Reading a nanobody interface on a Scardovia wiggsiae response regulator

The starting design is a nanobody that sits against a mostly helical surface of a response regulator transcription factor from Scardovia wiggsiae. Every structure, gain and loss described here is a computational estimate rather than a measurement.

Target sequence, possibly a single domain: MQLGALHGGGGVFLTPNLVSLVLKNGIRTSSRQYNIKHIQDLFDSLTLKELQIVHFIADGLSNKVIAEKLFITYSSVRRDISKILRKLHMHSRAEIISNWYKANLDL

Starting nanobody: EVQLVESGGGLVQAGGSLRLSCAASGSTFGVKIIGWYRQAPGKQRVVVASIFRGIGTDYSNSVKGRFTISRDNAKNTVYLQMNSLKPEDTAVYYCWLYKSRNDDYWGQGTQVTVSS

Predicted structure:
Amino acid sequence: MQLGALHGGGGVFLTPNLVSLVLKNGIRTSSRQYNIKHIQDLFDSLTLKELQIVHFIADGLSNKVIAEKLFITYSSVRRDISKILRKLHMHSRAEIISNWYKANLDL
Amino acid sequence: EVQLVESGGGLVQAGGSLRLSCAASGSTFGVKIIGWYRQAPGKQRVVVASIFRGIGTDYSNSVKGRFTISRDNAKNTVYLQMNSLKPEDTAVYYCWLYKSRNDDYWGQGTQVTVSS
């Protein structure tokens, strides 16, 4: 169960008045919820080990420390991160951290 | 500081079931990942099941559908229900709690042996 703990607004529909208020305050709740949902779906495509690596990246762990915590080689971590980047359609660790943080701000 | 004690291991025939327990003492506030790892003889320790705070549970492909990780917050205990056990599941099973980069805890392990 990879999505059960996430509280997304997937089934929430905004009334016209609420949408107007959100846009007036510089927040587009329906668009933000869709973007968050898409990012969460991408993270749900990861294997167990890959999702653990993402958590470690978000906490600022180096590849060496990640390798130690997972009992794998440094080169294996690099290969896993490359695979994660491809699956997530992202280009860097910084992008993983940024999108992870965005996806988990509503938790 | 958190101390983890695993129990529930033992010898079981293939197709059988076991439930592992991991009792935590101390504060589990701030735990981000709860996991079960296993280490078979001569092999690397690997993760088989985790609970990710705010997301849910996930499993390695080798145990998906057969193992279930759960948590009882009132008892401060993590469980691994292992069904349809196979000889390949024979290993020492370790409970692991992760709070942050320098703040994770391991149990001493419990042996699970699955005979054919």

Numbering runs sequentially along each chain, without an antibody scheme, and all replacements are in the binder. Its CDR1 meets target H55 and D59, while CDR2 covers target L48, L51, Q52, H55 and W100. CDR3 lies across target F56, D59, L61 and K69. The framework takes part too, with binder Y37, R45 and W106 gathered around target F71.

What does F52I+G54S+I55Y+D58V do to CDR2? F52 rests on target L48, L51, Q52 and H55, G54 grazes target L107, I55 touches target W100, and D58 lies against target L48.

Result: Predicted binding is improved, and this becomes the best design so far. Y55 hydrogen-bonds to target D44 and packs against L51 and W100. I52 also meets target W100, V58 covers target L48 and L51, and S54 brushes target N104 to D106. Removing a charge beside leucines and adding a hydrogen bond both plausibly help, but their shares cannot be separated.

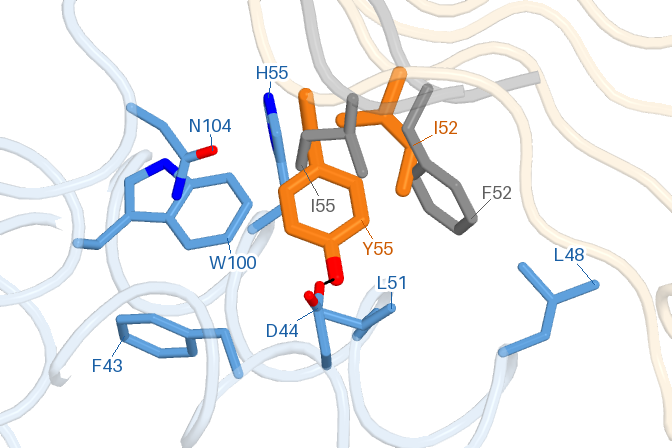
I55Y and F52I near target D44, L51, H55 and W100, with old side chains gray, new ones orange and target residues blue. These views use one predicted model apiece and draw its polar contacts as dashes; only those that persist from model to model count as bonds in the text.

How does I33T+W96K+Y98A+S100Y fare? In CDR1, I33 touches target H55. In CDR3, W96 rests on target F56, S100 grazes target D59, and Y98 packs against target F56, D59 and K69 while hydrogen-bonding to D59.

Result: Predicted affinity falls sharply, and no reliable pose emerges. Stripping two aromatic rings from target F56 is a likely cause, though no replacement is tested alone.

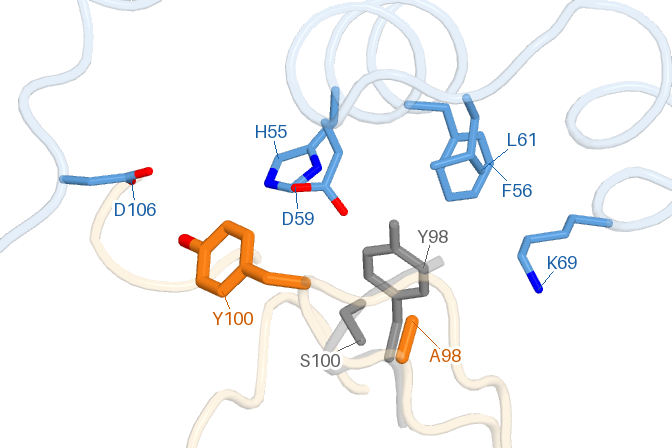
Y98A and S100Y, laid onto the earlier pose, near target F56, D59 and K69.

What happens with D104E, which lengthens the CDR3 side chain that forms a salt bridge with target K69?

Result: Predicted binding is essentially unchanged, and D104 stays. Glutamate makes the same bridge, suggesting that the flexible lysine accommodates either length.

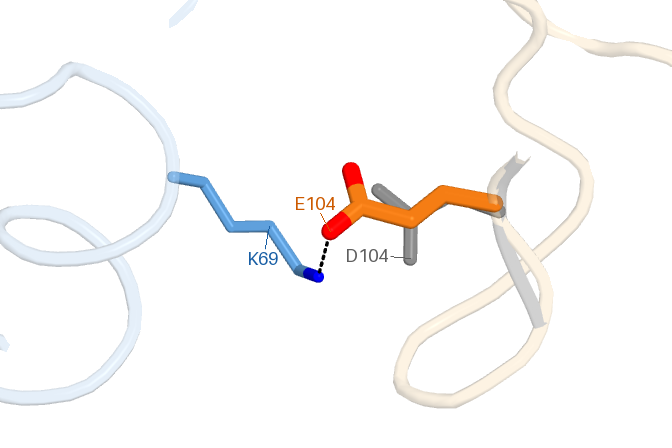
D104E beside target K69.

What about Y98R, at the tyrosine that lies on target F56 and K69 and hydrogen-bonds to D59?

Result: This replacement alone is predicted to impair binding severely, leaving the pose uncertain. Arginine could in principle pair with target D59, but it gives up the ring and brings positive charge near target K69.

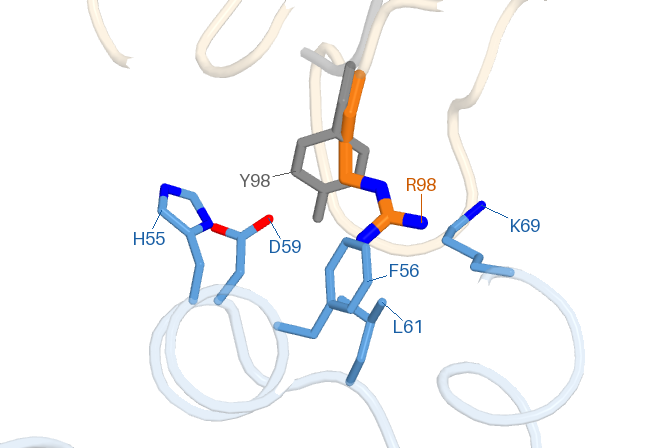
Y98R, laid onto the earlier pose, near target F56, D59 and K69.

How does Y98F+R101I compare? Y98 offers its hydroxyl to target D59, while R101, also in CDR3, touches target L61 and makes a backbone hydrogen bond with K69.

Result: Predicted affinity is lower. F98 packs against target H55, F56, D59 and L61, and I101 still touches L61, but both hydrogen bonds disappear. Nonpolar contact apparently does not make up for them.

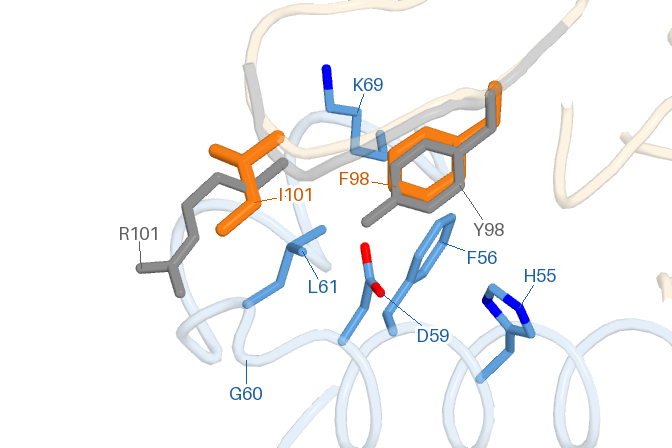
Y98F and R101I near target F56, D59, L61 and K69.

What follows from I33T+D103S? I33 leans on target H55, whereas D103 in CDR3 has no lasting contact with the target.

Result: Predicted affinity rises, and both replacements are carried forward. T33 hydrogen-bonds to target H55, while S103 stays clear of the target. Binder I52 gains contact with target H55 and W96 with target Q52, although Y37 and V47 let go of Q52 and K32 leaves H55. A polar partner probably suits the histidine, but removing the charge at 103 could also matter.

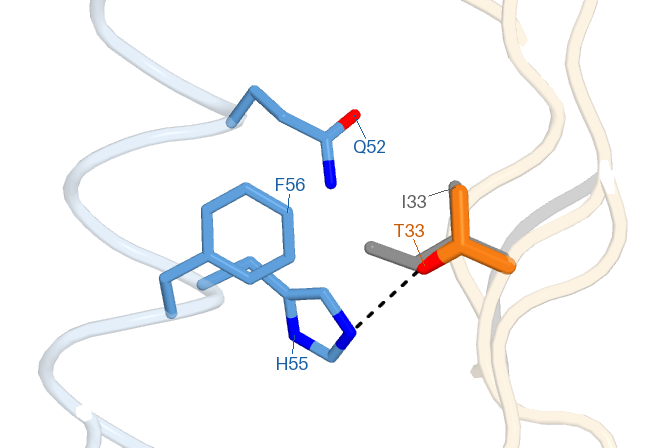
I33T near target Q52, H55 and F56.

What does S50R+Y98D do? S50 in CDR2 hydrogen-bonds to target Q52, and Y98 still spans target F56, D59 and K69.

Result: Predicted binding is greatly reduced, with no dependable pose. Aspartate at 98 would face the like charge of target D59, and arginine may crowd Q52.

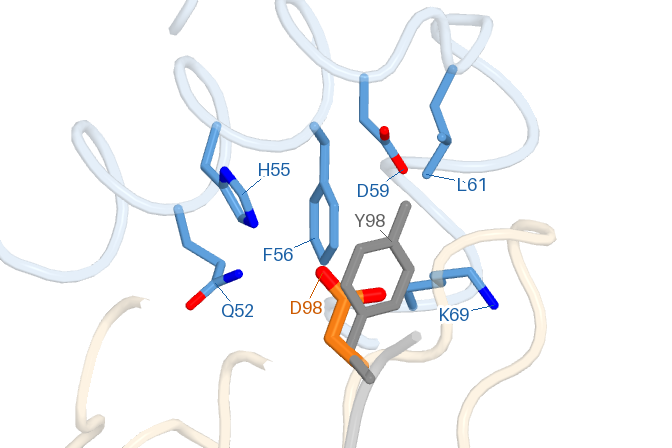
Y98D, laid onto the earlier pose, near target F56, D59 and K69.

How does T33V+Y55H+V58P+Y98R fare? T33 hydrogen-bonds to target H55, Y55 to the side chain and backbone of target D44, and Y98 to target D59. V58 covers target L48 and L51.

Result: Predicted affinity is far lower, and the binder has no well-defined placement. Y98R was already damaging by itself, so this mutant says little about the other replacements.

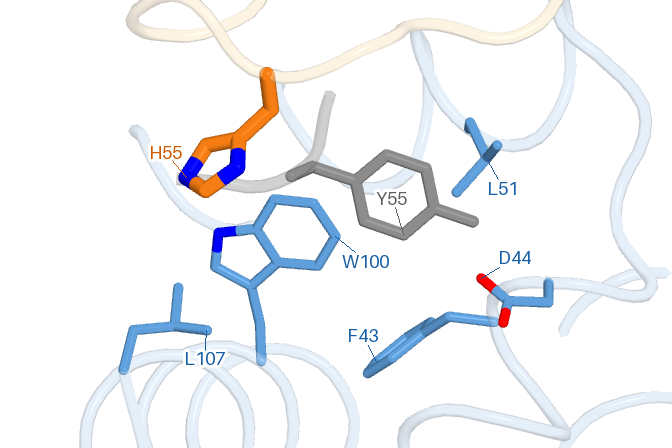
Y55H, laid onto the earlier pose, near target D44, L51 and W100.

What about S50L+Y98H, which changes the serine bonded to target Q52 and the tyrosine bonded to target D59?

Result: The pair is predicted to impair binding greatly. L50 packs against target L48 and Q52 without a hydrogen bond. H98 keeps the bond to target D59, but its packing shrinks to F56. The smaller ring may fill the site poorly, and the lost bond to Q52 may add to the cost.

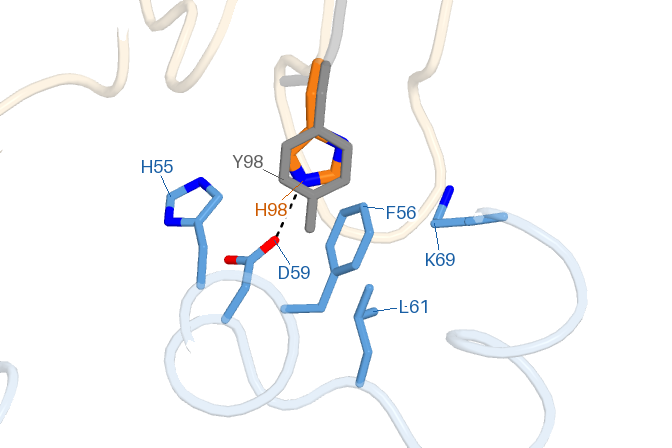
Y98H near target F56, D59 and K69.

What happens with S50E+R101Y? S50 hydrogen-bonds to target Q52, while R101 touches target L61 and hydrogen-bonds to the backbone of D59.

Result: Predicted binding is reduced. E50 retains a bond to target Q52 and also meets L48. Y101 packs against target L61 and V65 without the backbone bond, and binder W96 loses target Q52 as Y37 regains it. A charge beside the leucine may be costly, though the contacts do not settle this.

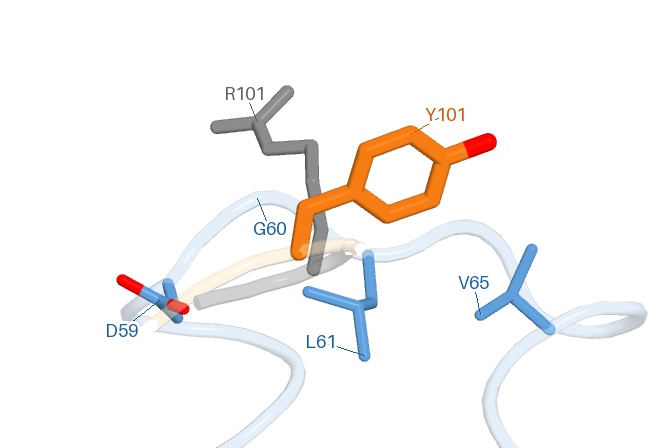
R101Y near target D59, L61 and V65.

How does K32Y compare, given that this CDR1 lysine lies against target D59 and forms a salt bridge with it?

Result: Predicted affinity is higher, and this becomes the best design so far. Y32 makes no stable target contact. Elsewhere, binder T33 packs against target H55, and Y37 and V47 regain target Q52, while S50 loses its bond there. The benefit may come from this resettling, since the tyrosine's own contacts cannot explain it.

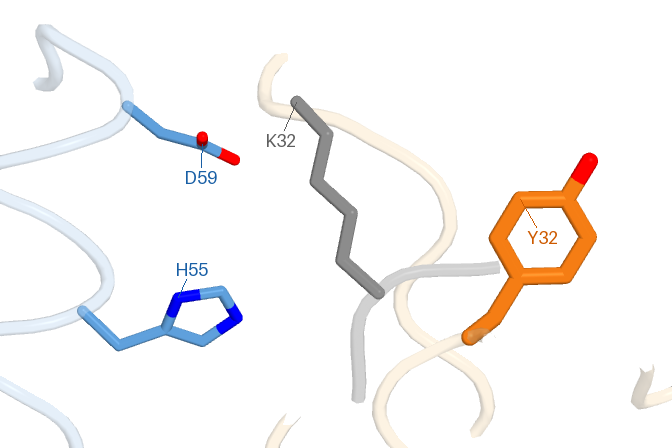
K32Y near target H55 and D59.

What does S50W+S54L+Y55L+V58S do? S50 now only grazes target L48 and Q52, and S54 touches target N104. Y55 bonds to target D44 and rests on L51 and W100, while V58 covers target L48 and L51.

Result: Predicted affinity drops steeply, and no credible pose is found. Leucine cannot bond to target D44, serine offers the target leucines little surface, and tryptophan may be too bulky at 50. Any of these could contribute.

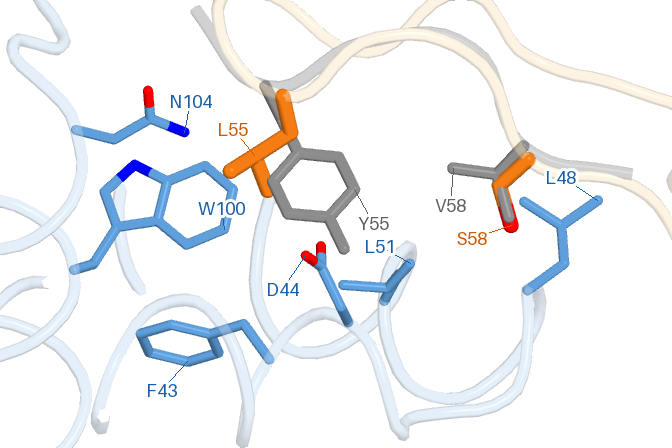
Y55L and V58S near target D44, L48, L51 and W100.

What follows from S54H+Y55W+R101Y+D104N? S54 touches target N104, Y55 bonds to target D44, R101 rests on target L61, and binder D104 pairs with target K69.

Result: Predicted binding is much reduced. H54 and Y101 keep those partners, and Y101 adds a backbone hydrogen bond with target D59. W55 spreads over target Q40, F43, D44, L51 and W100 but makes no hydrogen bond. The new asparagine only skims target K69, and binder Y37 leaves target F71. Broader packing seems a poor exchange for the lost polar pairings.

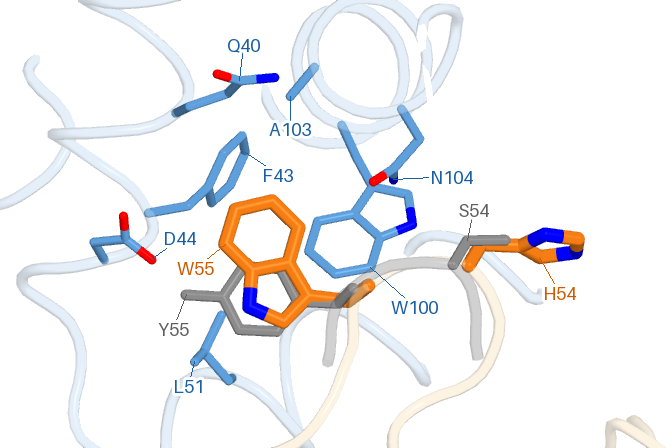
Y55W and S54H near target F43, D44, W100 and N104.

How does Y55T+V58D fare? Y55 reaches target D44, L51 and W100, and V58 sits against target L48 and L51.

Result: Predicted affinity is far lower, with the pose unresolved. Threonine has a hydroxyl but probably lacks the reach for target D44, and aspartate returns a charge to the leucine patch.

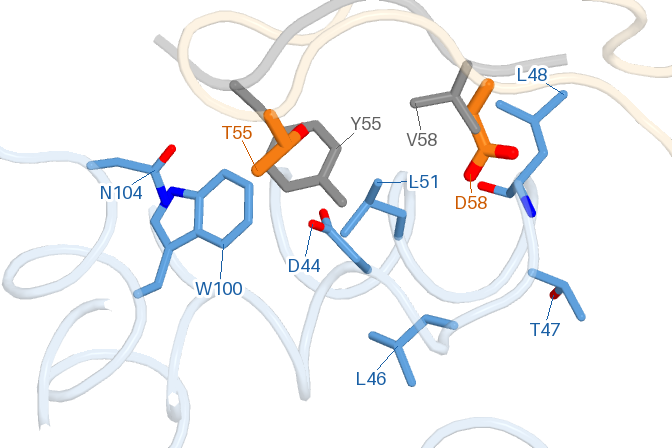
Y55T and V58D near target D44, L48, L51 and W100.

What about T33F+Y98F? Both original residues pack against target H55, with T33 hydrogen-bonding to it and Y98 to target D59.

Result: This mutant is predicted to impair binding heavily and yields no trustworthy pose. Both hydroxyls are gone, and a ring at 33 may crowd target H55. That could explain a larger loss than in the earlier Y98F mutant, although the backgrounds differ.

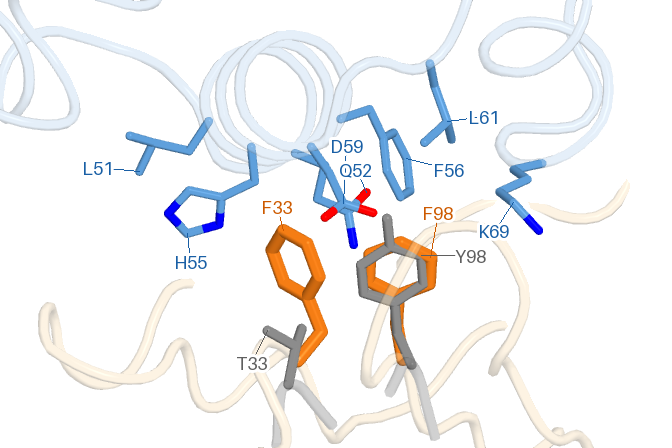
Y98F and T33F near target H55, F56 and D59.

What does R101Y do by itself, where arginine rests on target L61?

Result: Predicted binding is about the same, so R101 stays. Y101 packs against target G60 and L61 and makes a backbone hydrogen bond with D59. This tolerance suggests that the accompanying replacements drove the losses in earlier R101Y mutants.

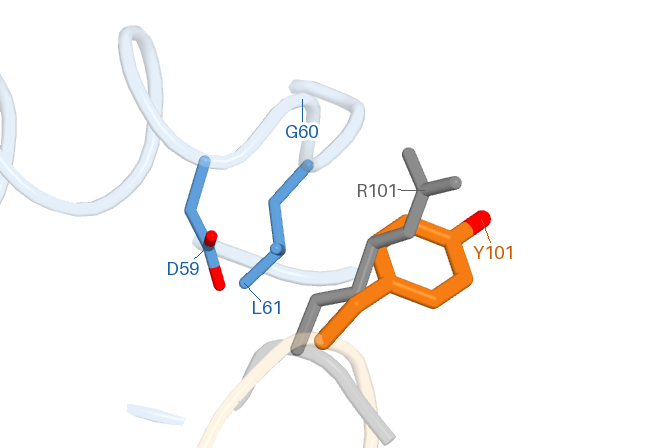
R101Y near target D59, G60 and L61.

What happens with I52L+Y55T? I52 lies on target L51 and H55, while Y55 bonds to target D44 and packs against L51 and W100.

Result: Predicted affinity falls a long way. L52 keeps only target L51, T55 scarcely reaches target W100, and binder T33 stops packing against target H55. The shorter residue at 55 probably leaves its site underfilled, though the altered branching at 52 may share responsibility.

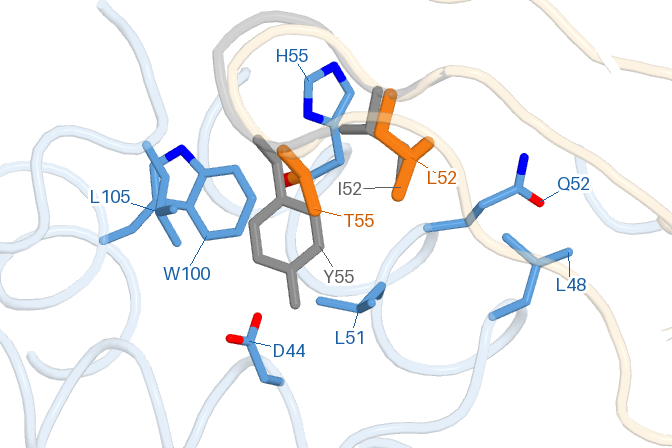
I52L and Y55T near target D44, L51, H55 and W100.

The best design overall carries K32Y+I33T+F52I+G54S+I55Y+V58 in place of D58, together with D103S. Its predicted binding is greatly improved over the start, and its modelled interface is confident.

Final nanobody: EVQLVESGGGLVQAGGSLRLSCAASGSTFGVYTIGWYRQAPGKQRVVVASIIRSYGTVYSNSVKGRFTISRDNAKNTVYLQMNSLKPEDTAVYYCWLYKSRNSDYWGQGTQVTVSS

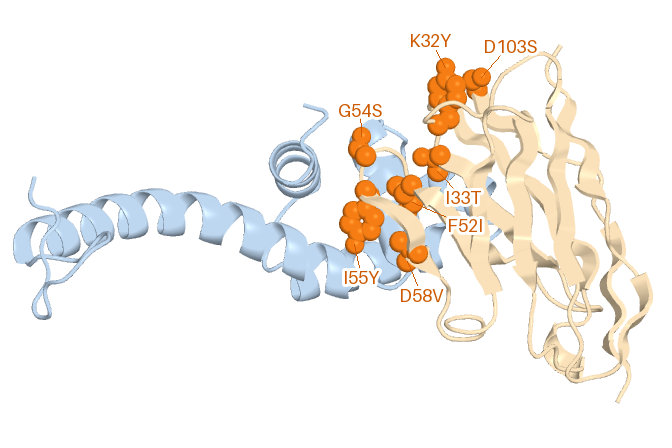
The final complex, with the target pale blue, the binder pale orange and side chains that differ from the start as orange spheres.

For this target, the predictions favor two binder tyrosines that combine ring packing with a hydrogen bond to an aspartate. Y98 covers target H55, F56 and K69 while bonding to D59, and Y55 covers target L51 and W100 while bonding to D44. Every mutant that replaces either tyrosine has lower predicted affinity, although only Y98R is tested alone.

Around them, the predictions favor branched nonpolar residues at binder 52 and 58 for the patch around target L48 and L51, and a small hydrogen-bonding residue at 33 for target H55. An acid of either length at binder 104 suits target K69. Binder Y37, R45, V47, W96 and W106 supply contacts with target Q52, F56 and F71, though none is varied alone.

Binder 101 accepts arginine or tyrosine, and the model prefers tyrosine at 32 to the salt-bridging lysine. The changes to avoid, on these predictions, are shortening either key tyrosine or removing its hydroxyl, placing charge at 98 or beside the target leucines, and enlarging S50.